The binder covers a largely hydrophobic surface of the VRR-NUC domain-containing protein, where strands form a floor bordered by helices and loops. It is an 80-residue minibinder that meets this surface with its first two helices. All structures and effects described here come from computation, not from experiment.

Target sequence: MIRQYLAVRGIESVHVPNGAVLAGDSKARGQQMNTLKGQGLKLGFPDLIAFAPKGQIGFIEVKSESGRVSDDQKACHEWLIVLGHKVSVCRSIEDVAETLEAWGWA

Starting binder sequence: SSLREQALLLMFVAIMEAMFMMAREKGDVKKMRDIVDILRDELDDYEREHPGDEELVAEQRRKLERLERMLEEAEEEAAA

In silico complex, binder last:
């Protein structure tokens, strides 16, 4: 639903845990990504990466209405923000719309 | 290169940066070095495969250079 809404807004997105997507066609990257995937799952990295023109990306943690942001997720989000990345927790289409507006993508 | 290929590079760099910071927080200098080496190799490969993306690559190399300086500092502290 969230990815479908993003697509309607002209914004592509992918799920972060997909090592094959990260590796592209590189066999060496695939091996490195398998190792990092194990470590990354413990890191609490956001669920989705959204893409906008000119190389802009944003990270979206998708949660149900009652879902908690874990301590690992909070720590990872804080580091991403310190590094200058856009990060948002979204529980609804309304949250996504607000996020896109805040990021200047709307 | 395509928007998708550019986004994949940016995603990879962001993941490597976050992992580096977590390793640094734990004092894991070996992992910090491994991350820098992996990131440098991937940027070199991307640059070779995508000669038209010089500006994007330059931006990511500045991020790598920051991590390299942090690694150098951590290595000096471990040697003291």
């Amino acid at each position: 639903m969230i990815r479908q809404y993003l697509a309607v807004r002209g914004i592509e997105s992918v799920h972060v845990p997909n090592g094959a997507v990260l590796a592209g066609d590189s066999k060496a990257r695939g091996q490195q990504m398998n190792t990092l995937k194990g470590q990354g799952l413990k890191l609490g990295f956001p669920d989705l990466i959204a893409f906008a023109p000119k190389g802009q990306i944003g990270f979206i943690e998708v949660k149900s209405e009652s879902g908690r942001v874990s301590d690992d997720q909070k720590a990872c989000h804080e580091w991403l923000i310190v590094l200058g990345h856009k990060v948002s927790v979204c529980r609804s289409i309304e949250d996504v719309a607000e996020t896109l507006e805040a990021w200047g993508w709307a | 290169s395509s928007l998708r290929e550019q986004a994949l590079l940016l995603m990879f760099v962001a993941i490597m940066e976050a992992m580096f910071m977590m390793a640094r927080e734990k004092g894991d200098v070996k992992k910090m070095r491994d991350i820098v080496d992996i990131l440098r190799d991937e940027l070199d490969d991307y640059e070779r495969e995508h000669p038209g993306d010089e500006e994007l690559v330059a931006e990511q190399r500045r991020k790598l250079e920051r991590l390299e300086r942090m690694l150098e500092e951590a290595e000096e502290e471990a040697a003291a």

Each design is compared with its parent, the best design up to that point. Substitutions and numbered positions always refer to the binder.

## Design 1: A14Y

Ala14, in the binder's first helix, sits against the target's Phe59 and His85. With A14Y, binding drops sharply, per the model. No reliable pose emerges, which suggests that a site fitting a methyl group has no room for a phenol ring. The starting design remains the parent.

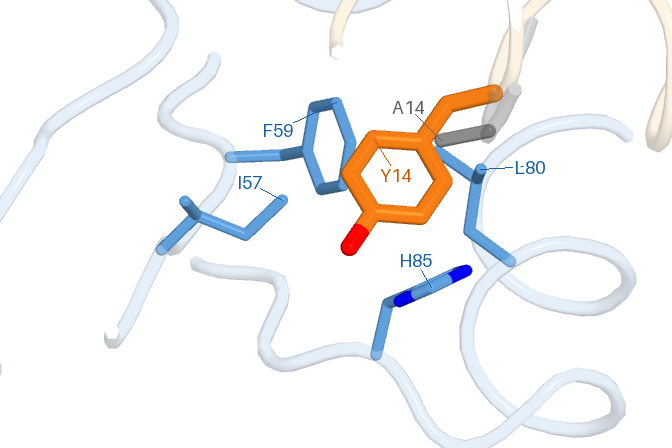
A14Y, with the old side chain in gray, the new one in orange, and target residues Ile57, Phe59, Leu80 and His85 in blue. Only one of the repeated predictions is pictured each time, with dashes for its possible hydrogen bonds; the text follows the consensus of the predictions, so the two can differ.

## Design 2: E42D

Glu42, in the binder's second helix, lies against target Arg29 and forms a salt bridge with it. In the E42D mutant, predicted binding is preserved. Aspartate loses the packing but keeps the bridge, so a shorter acid appears sufficient. The parent stands.

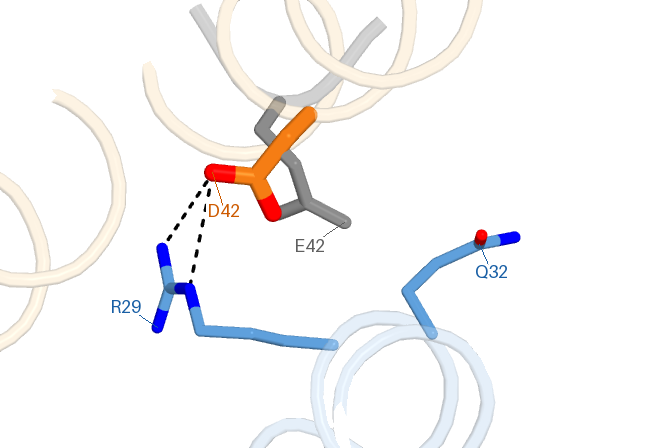
E42D beside target Arg29 and Gln32.

## Design 3: L3H and I15V

Binder Leu3 grazes target Ala52 and Gly55, while binder Ile15 rests on target Phe45. Once L3H and I15V are in place, the binder is predicted to bind about as before. Histidine makes no lasting contact and valine still reaches Phe45, although binder Met19 and Met22 lose target Gln39 and Trp79, respectively. Keeping the Phe45 contact may explain the tolerance. Neither substitution is kept.

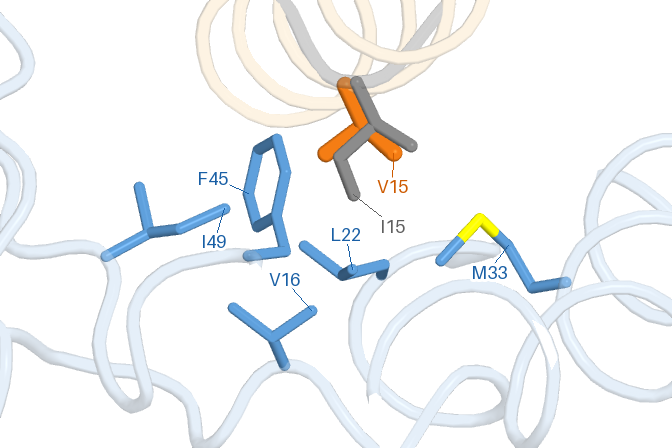
I15V among target Val16, Leu22, Met33, Phe45 and Ile49.

## Design 4: L8A and A14K

Binder Leu8 touches the target's loop residues Val21 and Leu22, and binder Ala14 meets target Phe59 and His85. If we introduce L8A and A14K, we see far looser predicted binding, and both are dropped. The binder cannot be placed with confidence. A long, charged lysine probably fits position 14 poorly, as tyrosine seems to, but trimming Leu8 may also contribute.

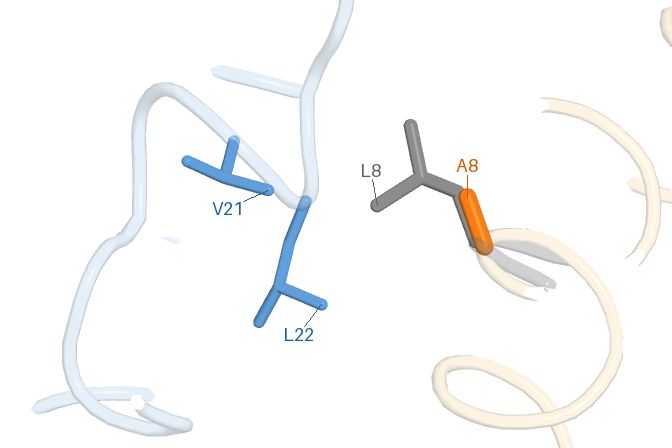
L8A, laid onto the parent's pose, near target Val21 and Leu22.

## Design 5: L10F

Binder Leu10 covers target Gly55 and Ile57. With L10F, the binder is expected to bind much like the parent, which stays. The ring holds Ile57 but not Gly55, and binder Met11 loses target Leu22. The extra bulk appears to buy nothing.

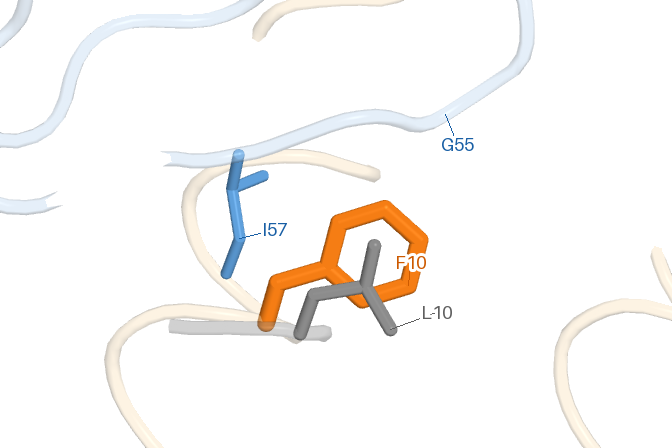
L10F against target Gly55 and Ile57.

## Design 6: M11A and M22I

Binder Met11 contacts target Leu22 and Ile49, and binder Met22 contacts target Leu43 and Trp79. When M11A and M22I are tried, binding rises, per the model, and this design becomes the parent.

The pose shifts. Ala11 meets the target's strand residues Ile49 and Phe59, and Ile22 meets its helix at Ala75 and Trp79. Binder Phe12, Met19 and Glu25 gain target Leu22, Leu41 and Trp79, respectively, while some packing on target Leu36 and a hydrogen bond to target His85 disappear. A smaller residue at position 11 may let the helix settle onto the strands, though this pair alone cannot apportion the credit.

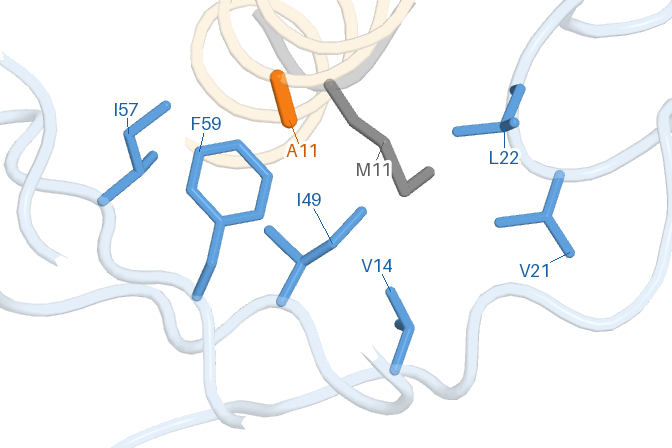
M11A among target Val21, Leu22, Ile49 and Phe59.

## Design 7: I15Y and M19L

Binder Ile15 now touches target Phe45 and Phe59, and binder Met19 touches target Leu41, Leu43 and Phe45. In the mutant carrying I15Y and M19L, modelled binding is preserved. Tyrosine spreads across target Gly19, Leu22, Met33, Leu43 and Phe45, and leucine keeps Leu41 and Leu43. Losses, including a hydrogen bond from binder Asp34 to target Gln39, may offset that wider reach. The parent is unchanged.

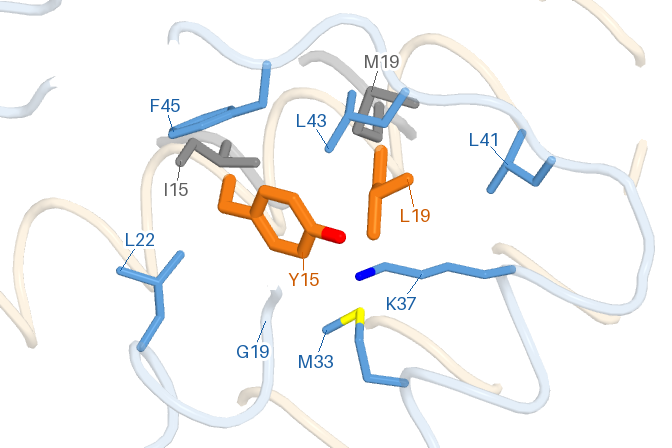
I15Y and M19L near target Gly19, Leu22, Met33, Leu41, Leu43 and Phe45.

## Design 8: E42W

Binder Glu42 still pairs with target Arg29. Once E42W is made, the binder is predicted to bind as before. Tryptophan lies across target Leu22, Ala23, Arg29 and Met33, and binder Glu49 takes over the salt bridge, while binder Phe12 loses target Leu22. This looks like an even trade, and Glu42 stays.

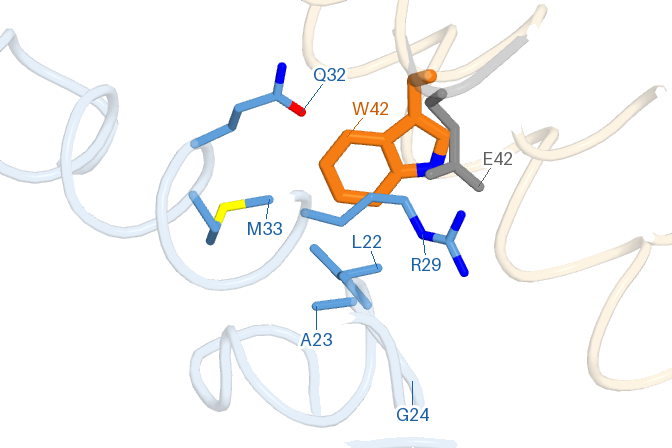
E42W beside target Leu22, Ala23, Arg29 and Met33.

## Design 9: A18V

Binder Ala18 rests on target Leu80. If we introduce A18V, we see steady predicted binding. Valine adds target Trp79, but binder Glu25 loses its hydrogen bond to that residue, and binder Arg4 its salt bridge to target Glu12. Gains and losses plausibly cancel, and alanine is retained.

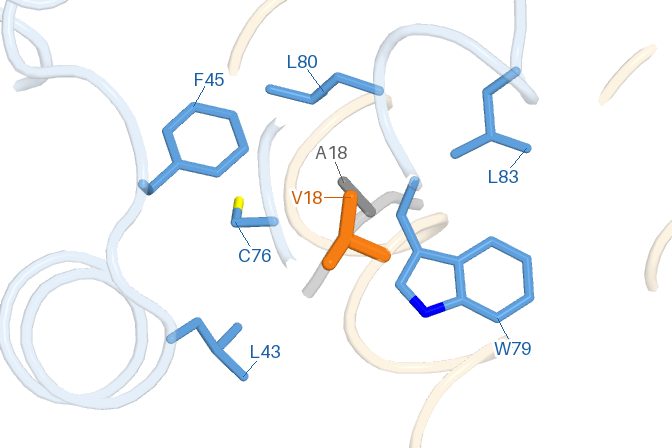
A18V facing target Trp79, Leu80 and Leu83.

## Design 10: L8I and E17I

In this parent, binder Leu8 contacts target Phe51, and binder Glu17 contacts target Leu83. With L8I and E17I, the binder is expected to bind far more loosely, and the parent stands. Without a dependable pose, contacts cannot explain the loss or assign it to either substitution.

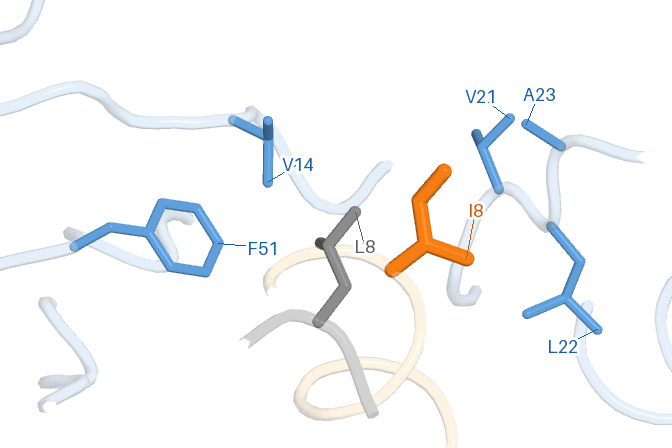
L8I near target Val14, Val21, Leu22, Ala23 and Phe51.

## Design 11: I15Q

Binder Ile15 makes nonpolar contact with target Phe45 and Phe59. When I15Q is tried, binding rises sharply, per the model, giving a new parent.

Glutamine hydrogen-bonds to the backbone of target Gly19 and Val21 while lying against Val21 and Phe45. Binder Ala11 and Phe12 also gain Val21, and binder Arg4 gains target Phe51. The likely reason is that the amide satisfies polar backbone groups in the loop, which isoleucine cannot do, while its methylenes preserve some packing.

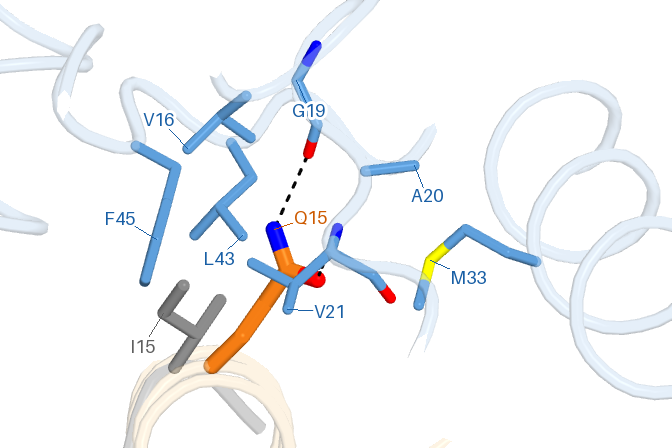
I15Q beside target Gly19, Ala20, Val21 and Phe45.

## Design 12: Q15V and D34L

Binder Gln15 bonds to the target's loop backbone, whereas binder Asp34 only brushes target Gln39. In the mutant carrying Q15V and D34L, predicted binding is greatly diminished, and neither is kept. Leucine reaches target Leu36, but valine retains only target Phe45, and binder Ala11 and Phe12 let go of target Val21. The missing hydrogen bonds are the likeliest cause, although D34L may share the blame.

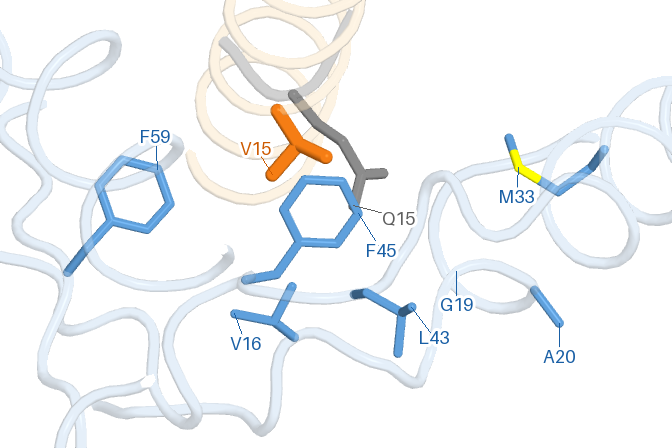
Q15V near target Gly19, Ala20 and Phe45.

## Design 13: E25I and E42W

Binder Glu25 touches and hydrogen-bonds to target Trp79, and binder Glu42 here touches target Ala23. Once E25I and E42W are made, the binder is predicted to bind far more loosely, so the parent stays. Isoleucine still touches Trp79 but cannot accept its hydrogen bond, and the new tryptophan covers target Leu22, Ala23 and Arg29. Because E42W alone is neutral in design 8, suspicion falls on E25I, though the parents differ.

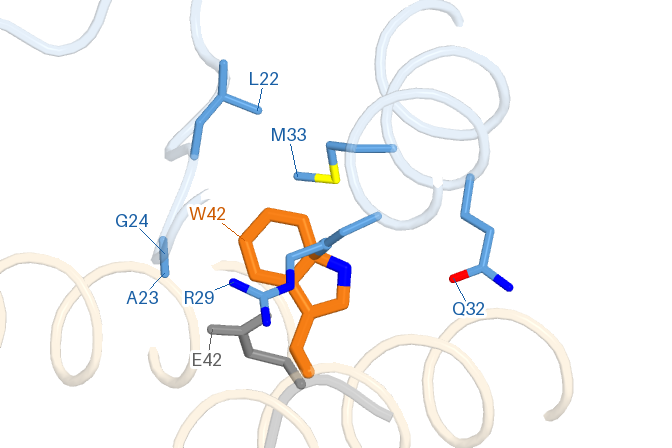
E42W among target Leu22, Ala23, Gly24 and Arg29.

## Design 14: A11V and E49H

Binder Ala11 nestles among target Val21, Ile49 and Phe59, and binder Glu49 lies near the like-charged target Asp25. If we introduce A11V and E49H, we see looser modelled binding, and both are set aside. Valine exchanges Val21 for target Phe45, histidine has no stable partner, and binder Arg4 and Ile22 lose target Phe51 and Trp79, respectively. The branched valine may nudge the helix outward, outweighing any relief of repulsion.

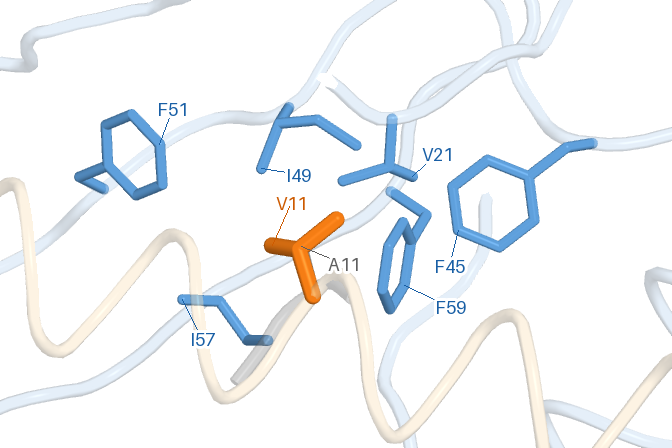
A11V among target Val21, Phe45, Ile49 and Phe59.

## Design 15: Q15I and M19I

Binder Gln15 holds the backbone of target Gly19 and Val21, and binder Met19 lies on target Leu36 and Leu43. With Q15I and M19I, the binder is expected to bind far more loosely, and the parent remains. Ile15 keeps only target Phe45, and Ile19 only target Leu43. Undoing the gain of design 11 could account for this, leaving the effect of M19I unresolved.

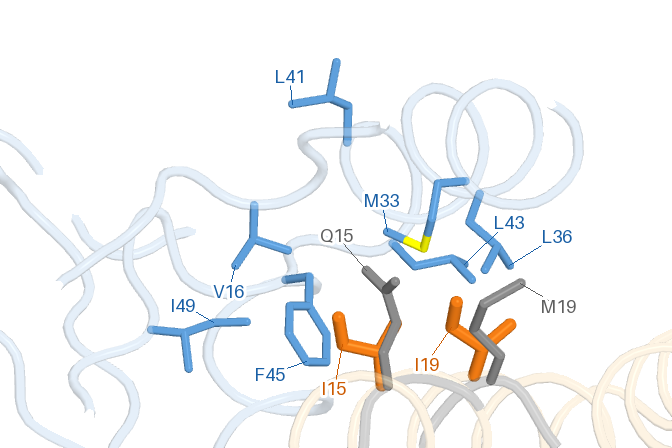
Q15I and M19I near target Leu36, Leu41, Leu43 and Phe45.

## Design 16: K31A and I35A

In the binder's second helix, Lys31 touches target Gln39 and hydrogen-bonds to its backbone, while Ile35 has no consistent target contact. When K31A and I35A are tried, binding rises, per the model, and both carry forward.

Ala31 just grazes target Leu41, and Ala35 still has no partner. Elsewhere, binder Leu8 gains target Ala23, binder Phe12 gains target Arg29, and binder Glu49 no longer sits close to target Asp25. The alanines' own contacts do not explain the gain, so a small resettling of the helices may be responsible.

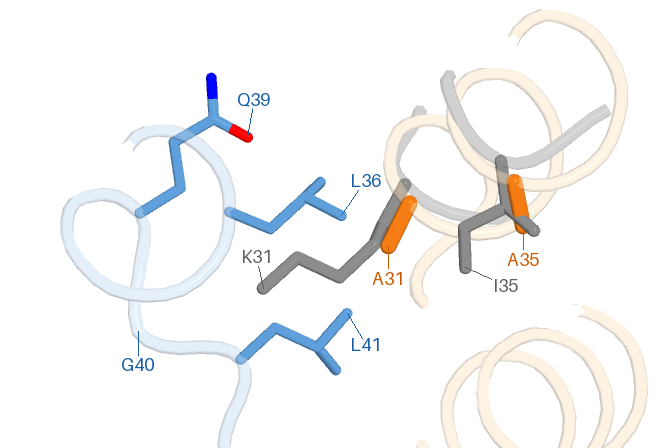
K31A and I35A with target Leu36, Gln39, Gly40 and Leu41.

## Design 17: A11M

Binder Ala11 contacts target Val21, Ile49 and Phe59. In the A11M mutant, computed binding is greatly diminished, and alanine stays. Methionine reaches target Val16, Phe45, Ile49 and Phe59, but binder Leu8 and Phe12 lose target Ala23, and Phe12 also loses Val21. This single substitution supports the inference that bulk at position 11 disturbs its neighbours' fit, even while making contacts of its own.

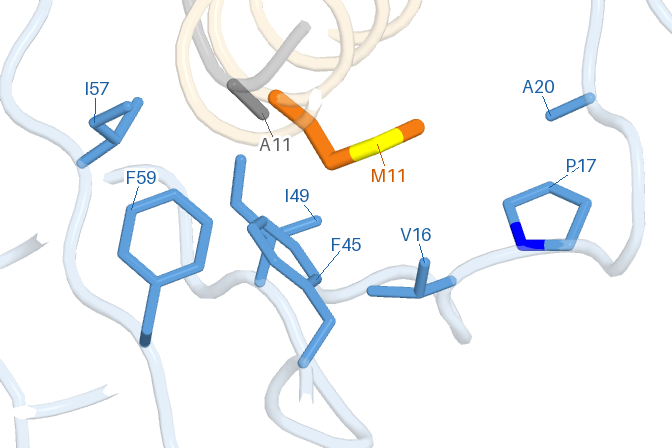
A11M among target Val16, Phe45, Ile49 and Phe59.

## Design 18: L8H and I38V

Binder Leu8 rests on target Ala23, and binder Ile38 on target Gln32. Once L8H and I38V are made, the binder is predicted to bind far more loosely, and neither is kept. Histidine only skims target Val21, Leu22 and Ala23, whereas valine keeps Gln32 and adds target Leu36. A polar ring fitting poorly against the nonpolar loop side chains is the likelier cause, though it is not tested alone.

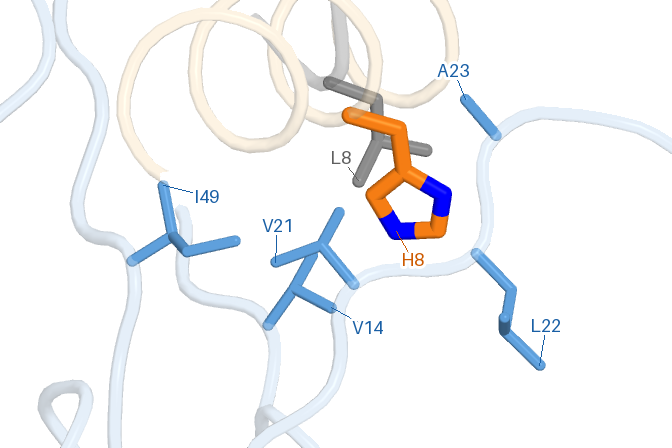
L8H beside target Val21, Leu22 and Ala23.

## What the target asks of a binder

Design 16 is the best overall, with predicted binding far stronger than the start's and a confidently modelled interface. It carries M11A, I15Q, M22I, K31A and I35A.

Final binder sequence: SSLREQALLLAFVAQMEAMFMIAREKGDVKAMRDAVDILRDELDDYEREHPGDEELVAEQRRKLERLERMLEEAEEEAAA

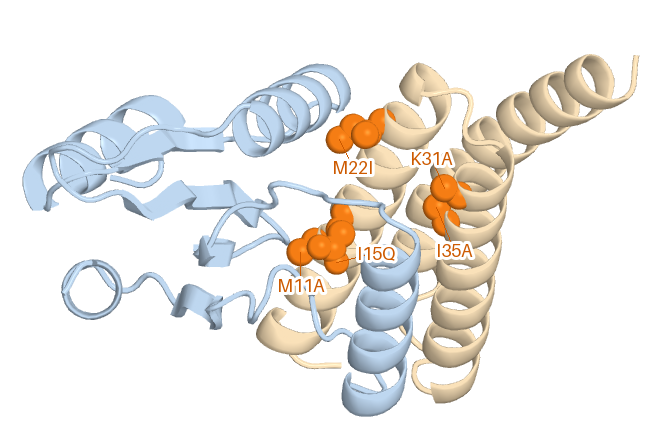
The final complex, with the target in pale blue, the binder in pale orange, and side chains that differ from the start as orange spheres.

The predictions favor a first helix with small side chains facing the target's strands: alanine at position 11 against target Ile49 and Phe59, and alanine at position 14 against target Phe59 and His85. Beside them, they strongly favor glutamine at position 15, bonded to the backbone of target Gly19 and Val21.

Around that centre, binder Leu8, Phe12, Met19 and Ile22 supply nonpolar packing, and binder Glu25 hydrogen-bonds to target Trp79. The case for these residues rests on modelled contacts and paired substitutions, and the alanines at positions 31 and 35 are favored only as a pair. There is more latitude elsewhere, at least in earlier parents: position 10 accepts phenylalanine, position 18 valine, and position 42 aspartate or tryptophan.

The predictions argue against bulk at positions 11 and 14, against replacing the glutamine at position 15 with an aliphatic residue and, less certainly, against altering binder Leu8 or Glu25. They also give no reason to enlarge a side chain merely so that it touches more of the target.